Biochemist: An arginine on one of the target's helices faces an aspartate, a proline and a valine of our minibinder. The target is a STAS-like domain-containing protein from Succinivibrio sp.

Target sequence: MAHVIKTVVLPDGALASRKNAIPYRQEILQILSENSDGLVNIDLKGVKTISGSFADECIGVLVMQIGFENLIKRIKLINGSQNVVRSIADAINIRKLEMSSQI

Starting binder: MRPRARIVDAPGASEEELRLANEFARAISRIRGAETEEELEERIERVAENFPELIEGNPFVWQEDGNLAVVVFTREGHVITLYVEILN

The predicted pose of the binder on its target:
Amino acid sequence: MAHVIKTVVLPDGALASRKNAIPYRQEILQILSENSDGLVNIDLKGVKTISGSFADECIGVLVMQIGFENLIKRIKLINGSQNVVRSIADAINIRKLEMSSQI
Amino acid sequence: MRPRARIVDAPGASEEELRLANEFARAISRIRGAETEEELEERIERVAENFPELIEGNPFVWQEDGNLAVVVFTREGHVITLYVEILN
């Protein structure tokens, strides 16, 4: 298993605002760009629910910025409920499919 | 550790995807000798390499209440979730 560079902790509660997701995405991207390898943990311990919009802006957009395979091997979701992790996976999948259709 | 995997969610998956995903679950269930959950996660990732017709990229593997969950992104554009119970 690759080493963990840093952990980004998402806010407690119900995450719904696309605007509020942006700083977390920017933090994740900055850590990944400053380090050529290793993992970023995304800590979901306090997250009760997450909207599709928040999941997309926070994580899904990273697919477009660094590519699907890089994202999957560089992030790890921890402490998340199945519902929250599934919402994030769906956001990743939507963007993966969008990239594939832009050939 | 003795993992036991099963599909718990596969919306829209084709019959062939489900067949391959069940084969993947059976392959996970045959893993023996992992001493930590982290080692088991690494072995699951290696098993996934034997399923390139099903799995695009790597699986997401995470810990959930002392067991594991595995999400795969399929080449046909679906998301399949497996639950991996860790026995003794």

Structural biologist: That is R86, beside a largely hydrophobic patch. All structures and binding effects here are computed, not measured. Mutations are in the binder, and the partners I name are the target's. Each candidate is compared with the parent, the best design so far.

Biochemist: What about F60R with V71N? F60 packs against I72, I75 and I92, while V71 grazes A89.

Structural biologist: The modelled interface deteriorates sharply, with no reliable pose. Polar side chains probably suit this greasy surface poorly.

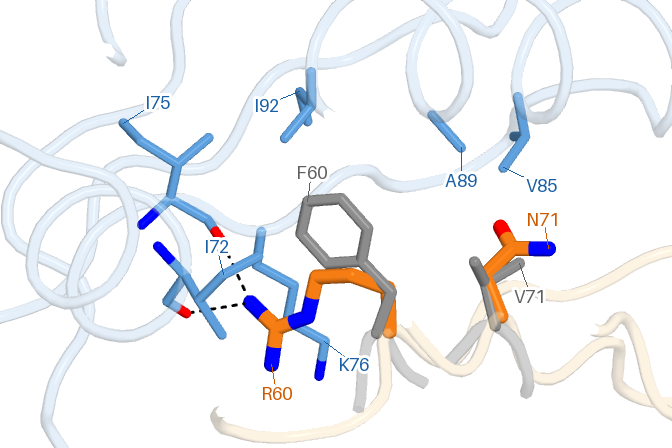
F60R and V71N near target I72, I75, A89 and I92, with old side chains gray, new ones orange and target residues blue. The close-ups each come from a single predicted structure, whose polar contacts are dashed; the text counts only contacts that most of the models share.

Biochemist: And E42K with V79A? E42 touches M1, and V79 rests on R86 and N93.

Structural biologist: Binding is predicted to be far weaker, and no convincing complex forms. Alanine may leave a gap, though the charge reversal could also matter.

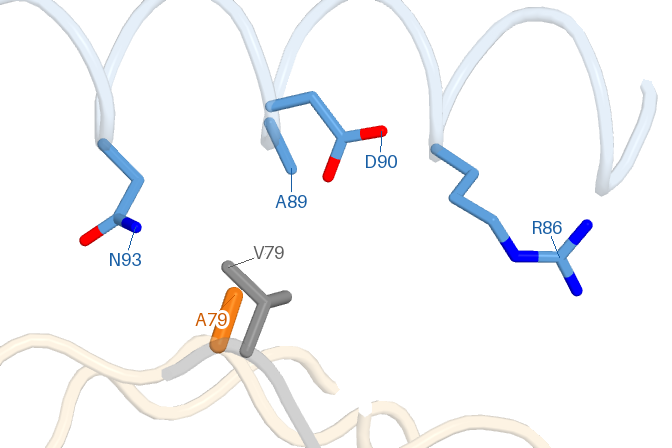
V79A near target R86 and N93.

Biochemist: G57E with N58L? G57 brushes F68 and E69; N58 brushes I72 and K73.

Structural biologist: The modelled interface improves greatly, making this the parent. E57 packs on F68 and I72, while L58 has no steady partner. Glutamate's carbon stem may cover hydrophobic surface that glycine cannot, despite the like charge of nearby E69. Binder P59 and V61 also gain packing, while F60 loses some.

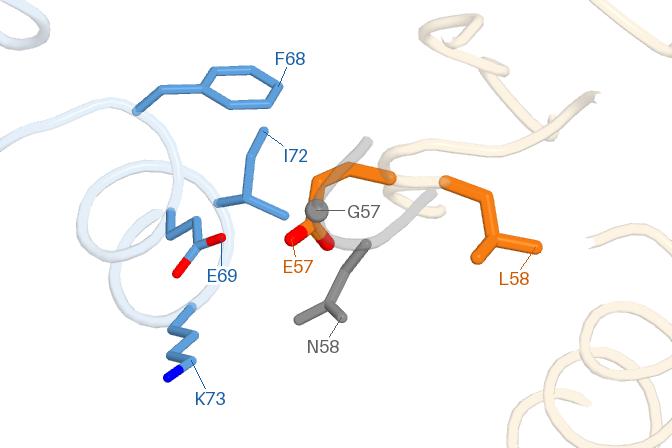
G57E and N58L near target F68, E69, I72 and K73.

Biochemist: Q63D with T81I? Q63 hydrogen-bonds to the G80 backbone, and T81 has no regular contact.

Structural biologist: This is expected to be a stronger binder, and both mutations carry forward. D63 only skims N79 and G80, but I81 packs on R86, as does binder V79, which adds a hydrogen bond there. Isoleucine plausibly suits arginine's aliphatic stem, though neither mutation is isolated.

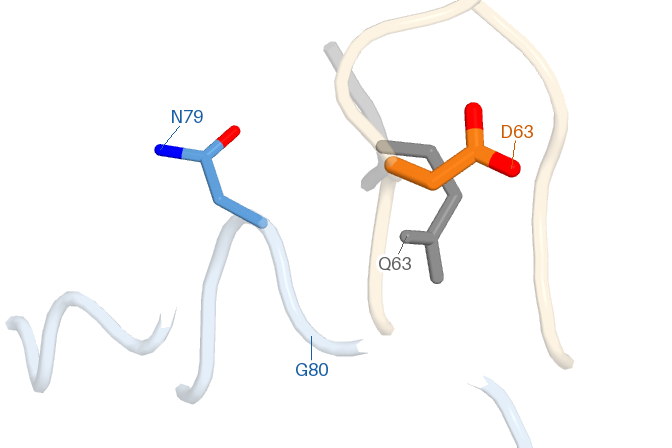
Q63D near target N79 and G80.

Biochemist: E64N with Y83N? E64 lies against K45 and N79, salt-bridging the lysine; Y83 grazes Q82.

Structural biologist: Predicted affinity is about the same, so the parent stays. N64 keeps the packing and N83 loses contact, suggesting that the salt bridge is dispensable.

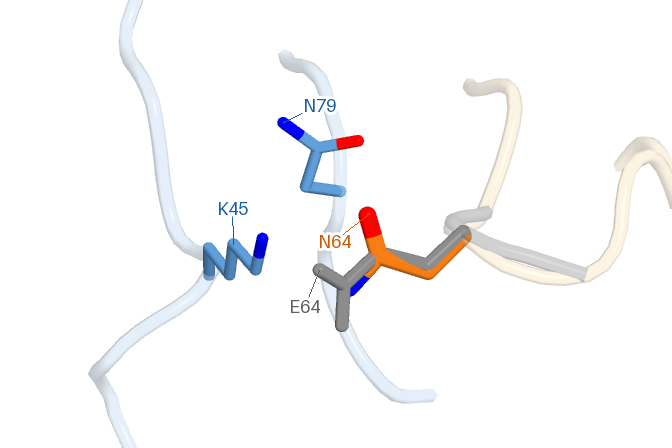
E64N near target K45 and N79.

Biochemist: F73V with V79L? F73 nestles among F68, A89, I92 and N93, and V79 sits on R86 and N93.

Structural biologist: The pair is expected to reduce affinity severely, leaving no dependable pose. Valine may underfill the ring's space, and leucine may fit poorly at 79.

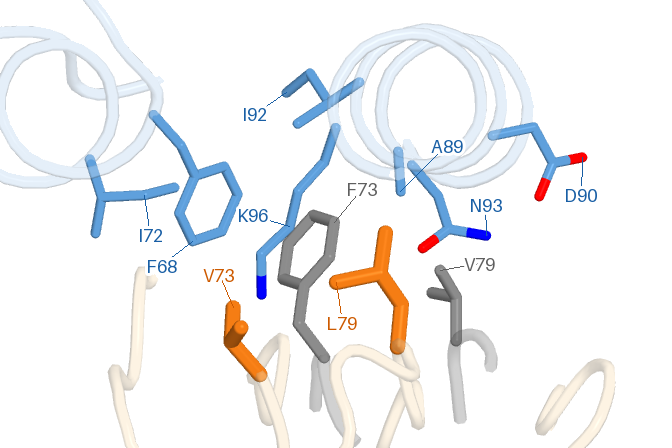
F73V and V79L near target F68, A89, I92 and N93.

Biochemist: E38G with V61A? E38 touches M1, while V61 meets L77 and V85.

Structural biologist: The modelled interface is comparable, and we keep the parent. G38 loses contact, but A61 reaches both partners, so a small side chain apparently suffices.

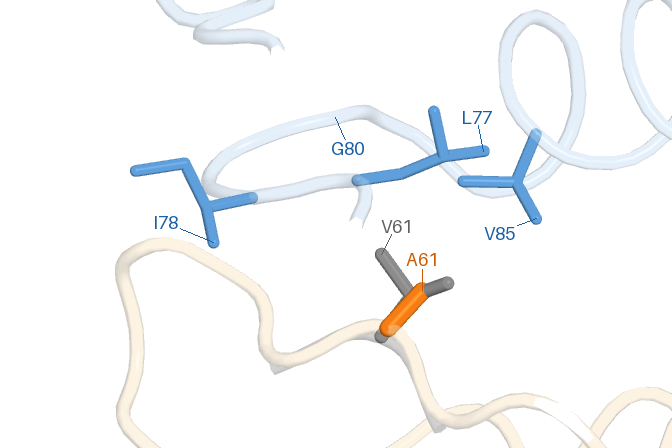
V61A near target L77 and V85.

Biochemist: D9K with E56H? D9 salt-bridges R86, while E56 salt-bridges K96 and packs on F68.

Structural biologist: This is expected to be a much weaker binder, without a credible pose. Both acids disappear, and lysine would probably repel R86.

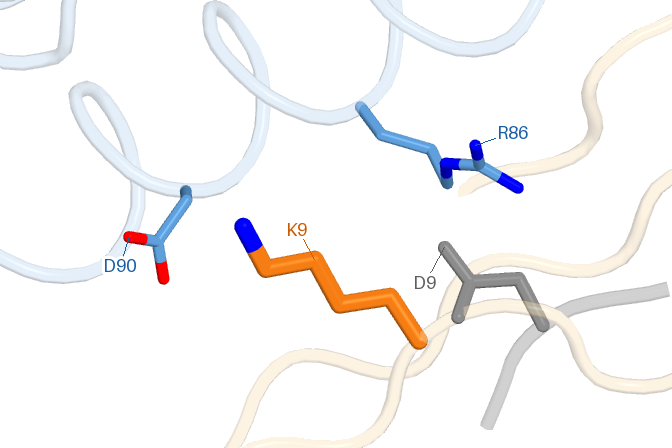
D9K near target R86 and D90.

Biochemist: E56I with F73L? That changes the K96 partner and the ring between F68 and I92.

Structural biologist: The modelled interface deteriorates badly, with no trustworthy placement. Isoleucine cannot pair with lysine, and leucine lacks a flat aromatic face; either could matter.

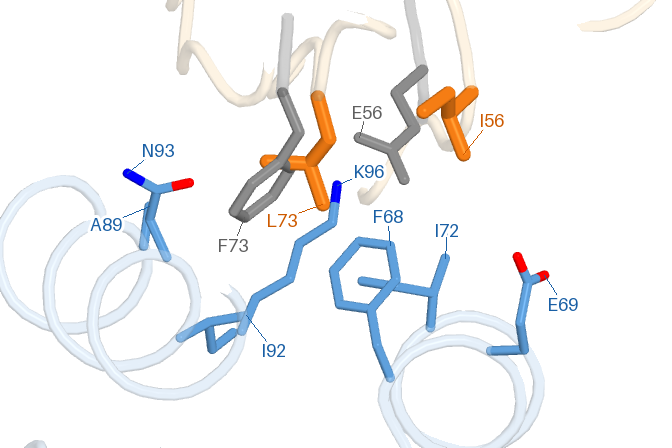
E56I and F73L near target F68, I92, N93 and K96.

Biochemist: F73L with I81P, changing that ring and the isoleucine on R86?

Structural biologist: It is predicted to bind far more weakly, again without a settled pose. Proline could disrupt the binder's strand, compounding the ring's loss.

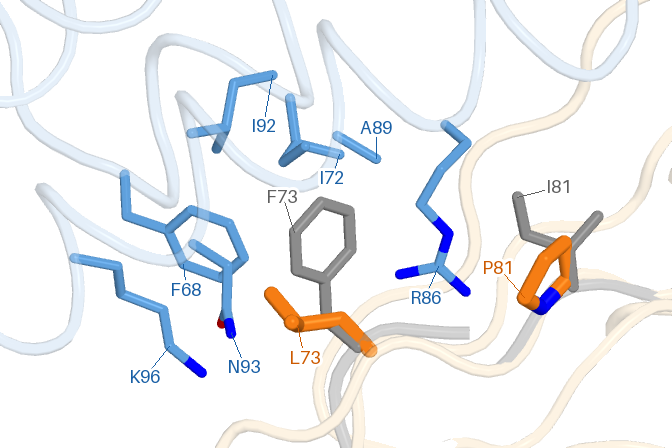
F73L and I81P, overlaid on the parent's pose, near target F68, R86 and I92.

Biochemist: W62Y with R75Q? W62 hydrogen-bonds to N79, backbone to backbone, and R75 has no steady partner.

Structural biologist: These are expected to reduce affinity, so we discard them. Y62 retains the bond and Q75 remains free. Binder F60 loses a hydrogen bond to K76, but that also happens with E38G and V61A, so the contacts leave this unexplained.

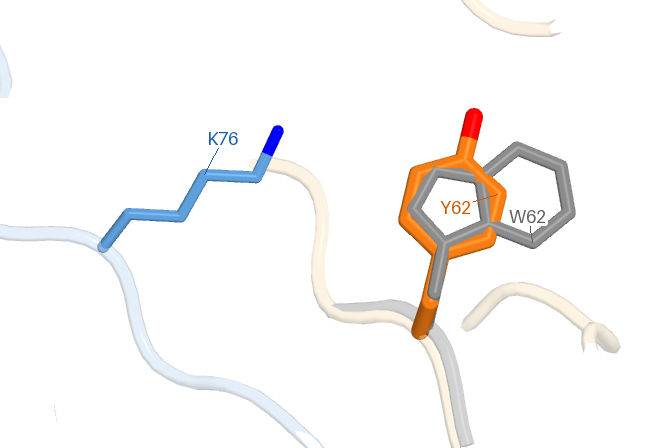
W62Y near target K76.

Biochemist: F73A with V79M? Those are the ring against F68 and I92 and the valine against R86 and N93.

Structural biologist: Much weaker binding is predicted, and no clear pose emerges. Alanine probably leaves a cavity, while methionine may fit less snugly than valine.

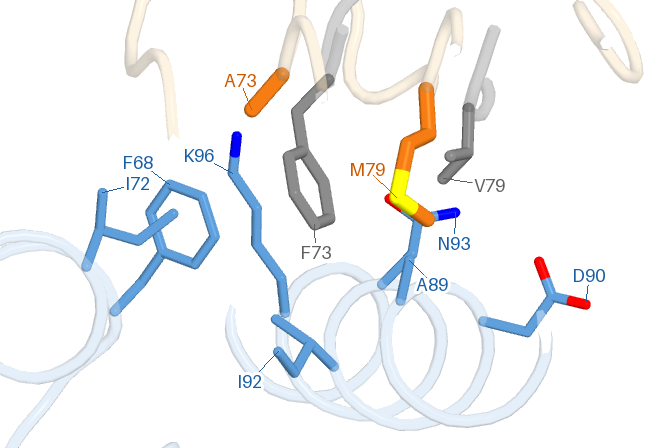
F73A and V79M near target F68, A89, I92 and N93.

Biochemist: P11Q with D63L? P11 rests on R86, and D63 skims N79 and G80.

Structural biologist: Expected affinity barely moves, and the parent stands. Q11 only brushes R86, while L63 extends lightly to S81, Q82 and V85. Such glancing contacts probably add little.

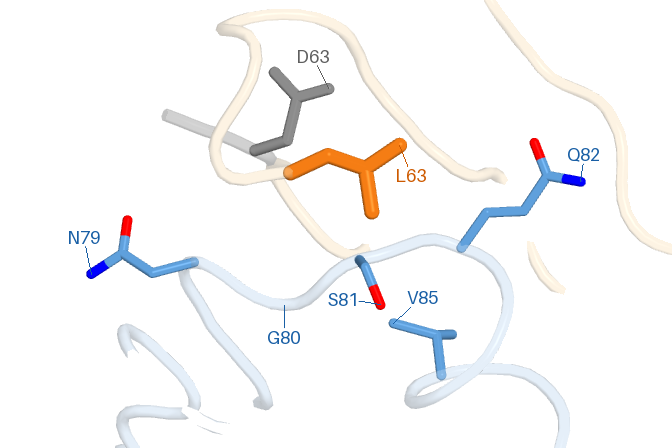
D63L near target N79, G80, S81, Q82 and V85.

Biochemist: P59M with A69F? P59 packs on I72, and A69 has no regular contact.

Structural biologist: This candidate is predicted to bind more tightly and becomes the parent. M59 reaches I72, L77, A89 and I92, and F69 covers S81, Q82 and V85. Binder V8 also engages Q82. The larger side chains probably bury more hydrophobic surface.

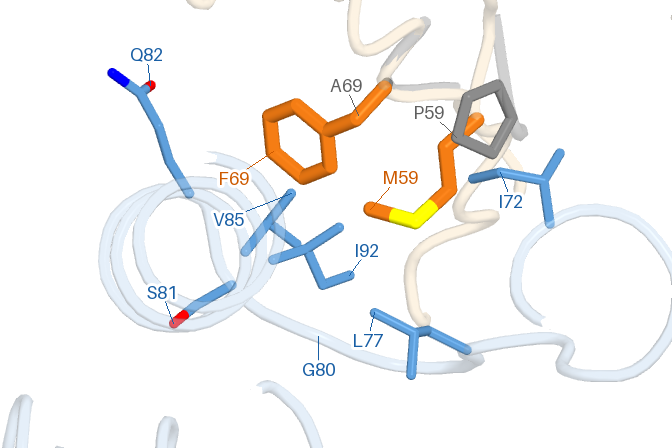
P59M and A69F near target I72, L77, S81, Q82, V85 and I92.

Biochemist: L58V with F69M? L58 grazes I72, while F69 lies over S81, Q82 and V85.

Structural biologist: The modelled interface holds level, so the parent remains. V58 still grazes I72 and M69 keeps Q82 and V85, suggesting that 69 need not be aromatic.

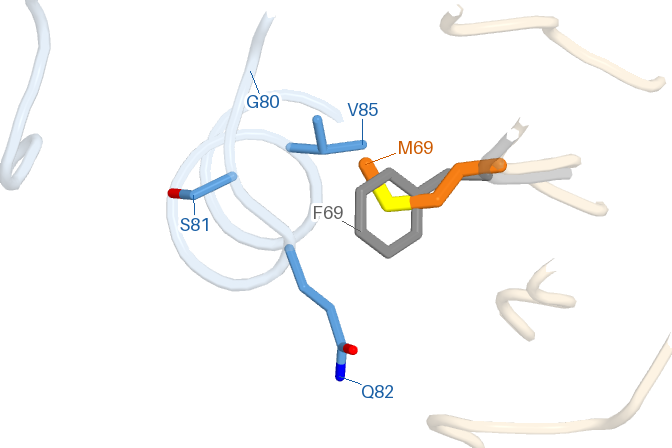
F69M near target S81, Q82 and V85.

Biochemist: D9Y with I80E? D9 salt-bridges R86, which I80 only brushes.

Structural biologist: Predicted binding is similar, and neither is kept. E80 has no steady contact, but Y9 packs on R86 and D90 and hydrogen-bonds to D90, perhaps offsetting the lost salt bridge.

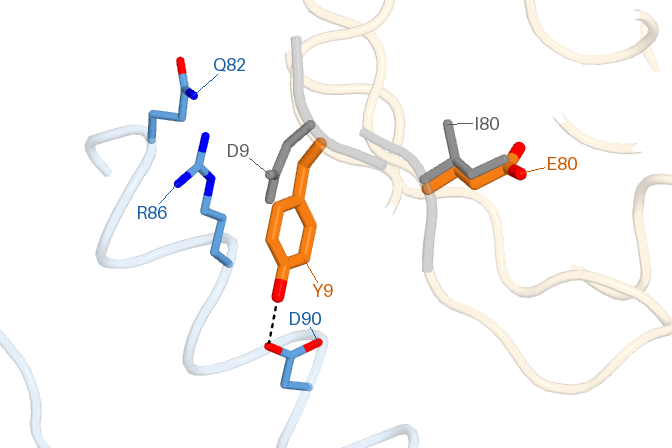
D9Y and I80E near target Q82, R86 and D90.

Biochemist: L58A with F69M, changing the light touch on I72 and the ring over S81, Q82 and V85?

Structural biologist: Affinity is expected to be essentially unchanged, and the parent stays. A58 still skims I72 and M69 packs on Q82 and V85, so size at 58 seems unimportant.

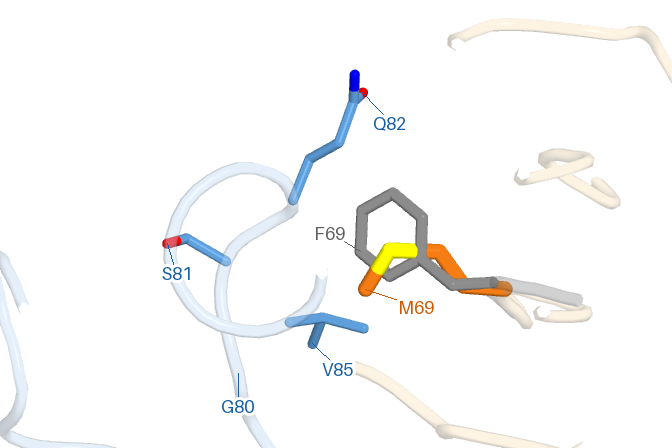
F69M near target G80, S81, Q82 and V85.

Biochemist: Which design is best overall?

Structural biologist: The one carrying G57E, N58L, P59M, Q63D, A69F and T81I. It has a confidently modelled interface and is predicted to bind far more tightly than the start.

Final binder: MRPRARIVDAPGASEEELRLANEFARAISRIRGAETEEELEERIERVAENFPELIEELMFVWDEDGNLFVVVFTREGHVIILYVEILN

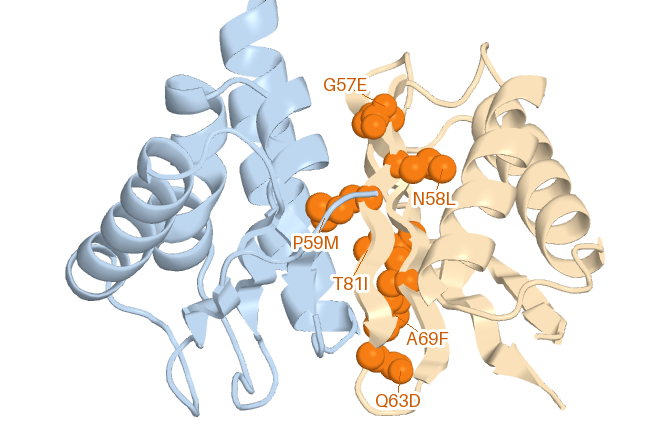
The final complex, with the target pale blue, the binder pale orange and side chains that differ from the start as orange spheres.

Biochemist: What does this target want from a binder?

Structural biologist: The predictions favor broad packing from the binder's strands: E57, M59 and F73 over the target's F68, I72, L77 and I92, phenylalanine or methionine at 69 against Q82 and V85, and V79 and I81 along R86. They also favor an acid at 56 facing K96, and aspartate or tyrosine at 9 beside R86. Binder positions 58, 61, 63 and 64 look tolerant.

They disfavor shrinking F73, replacing V79, polar residues at 60 and 71, lysine at 9, proline at 81, and W62Y with R75Q. Because mutations always come in pairs, each individual preference remains an inference.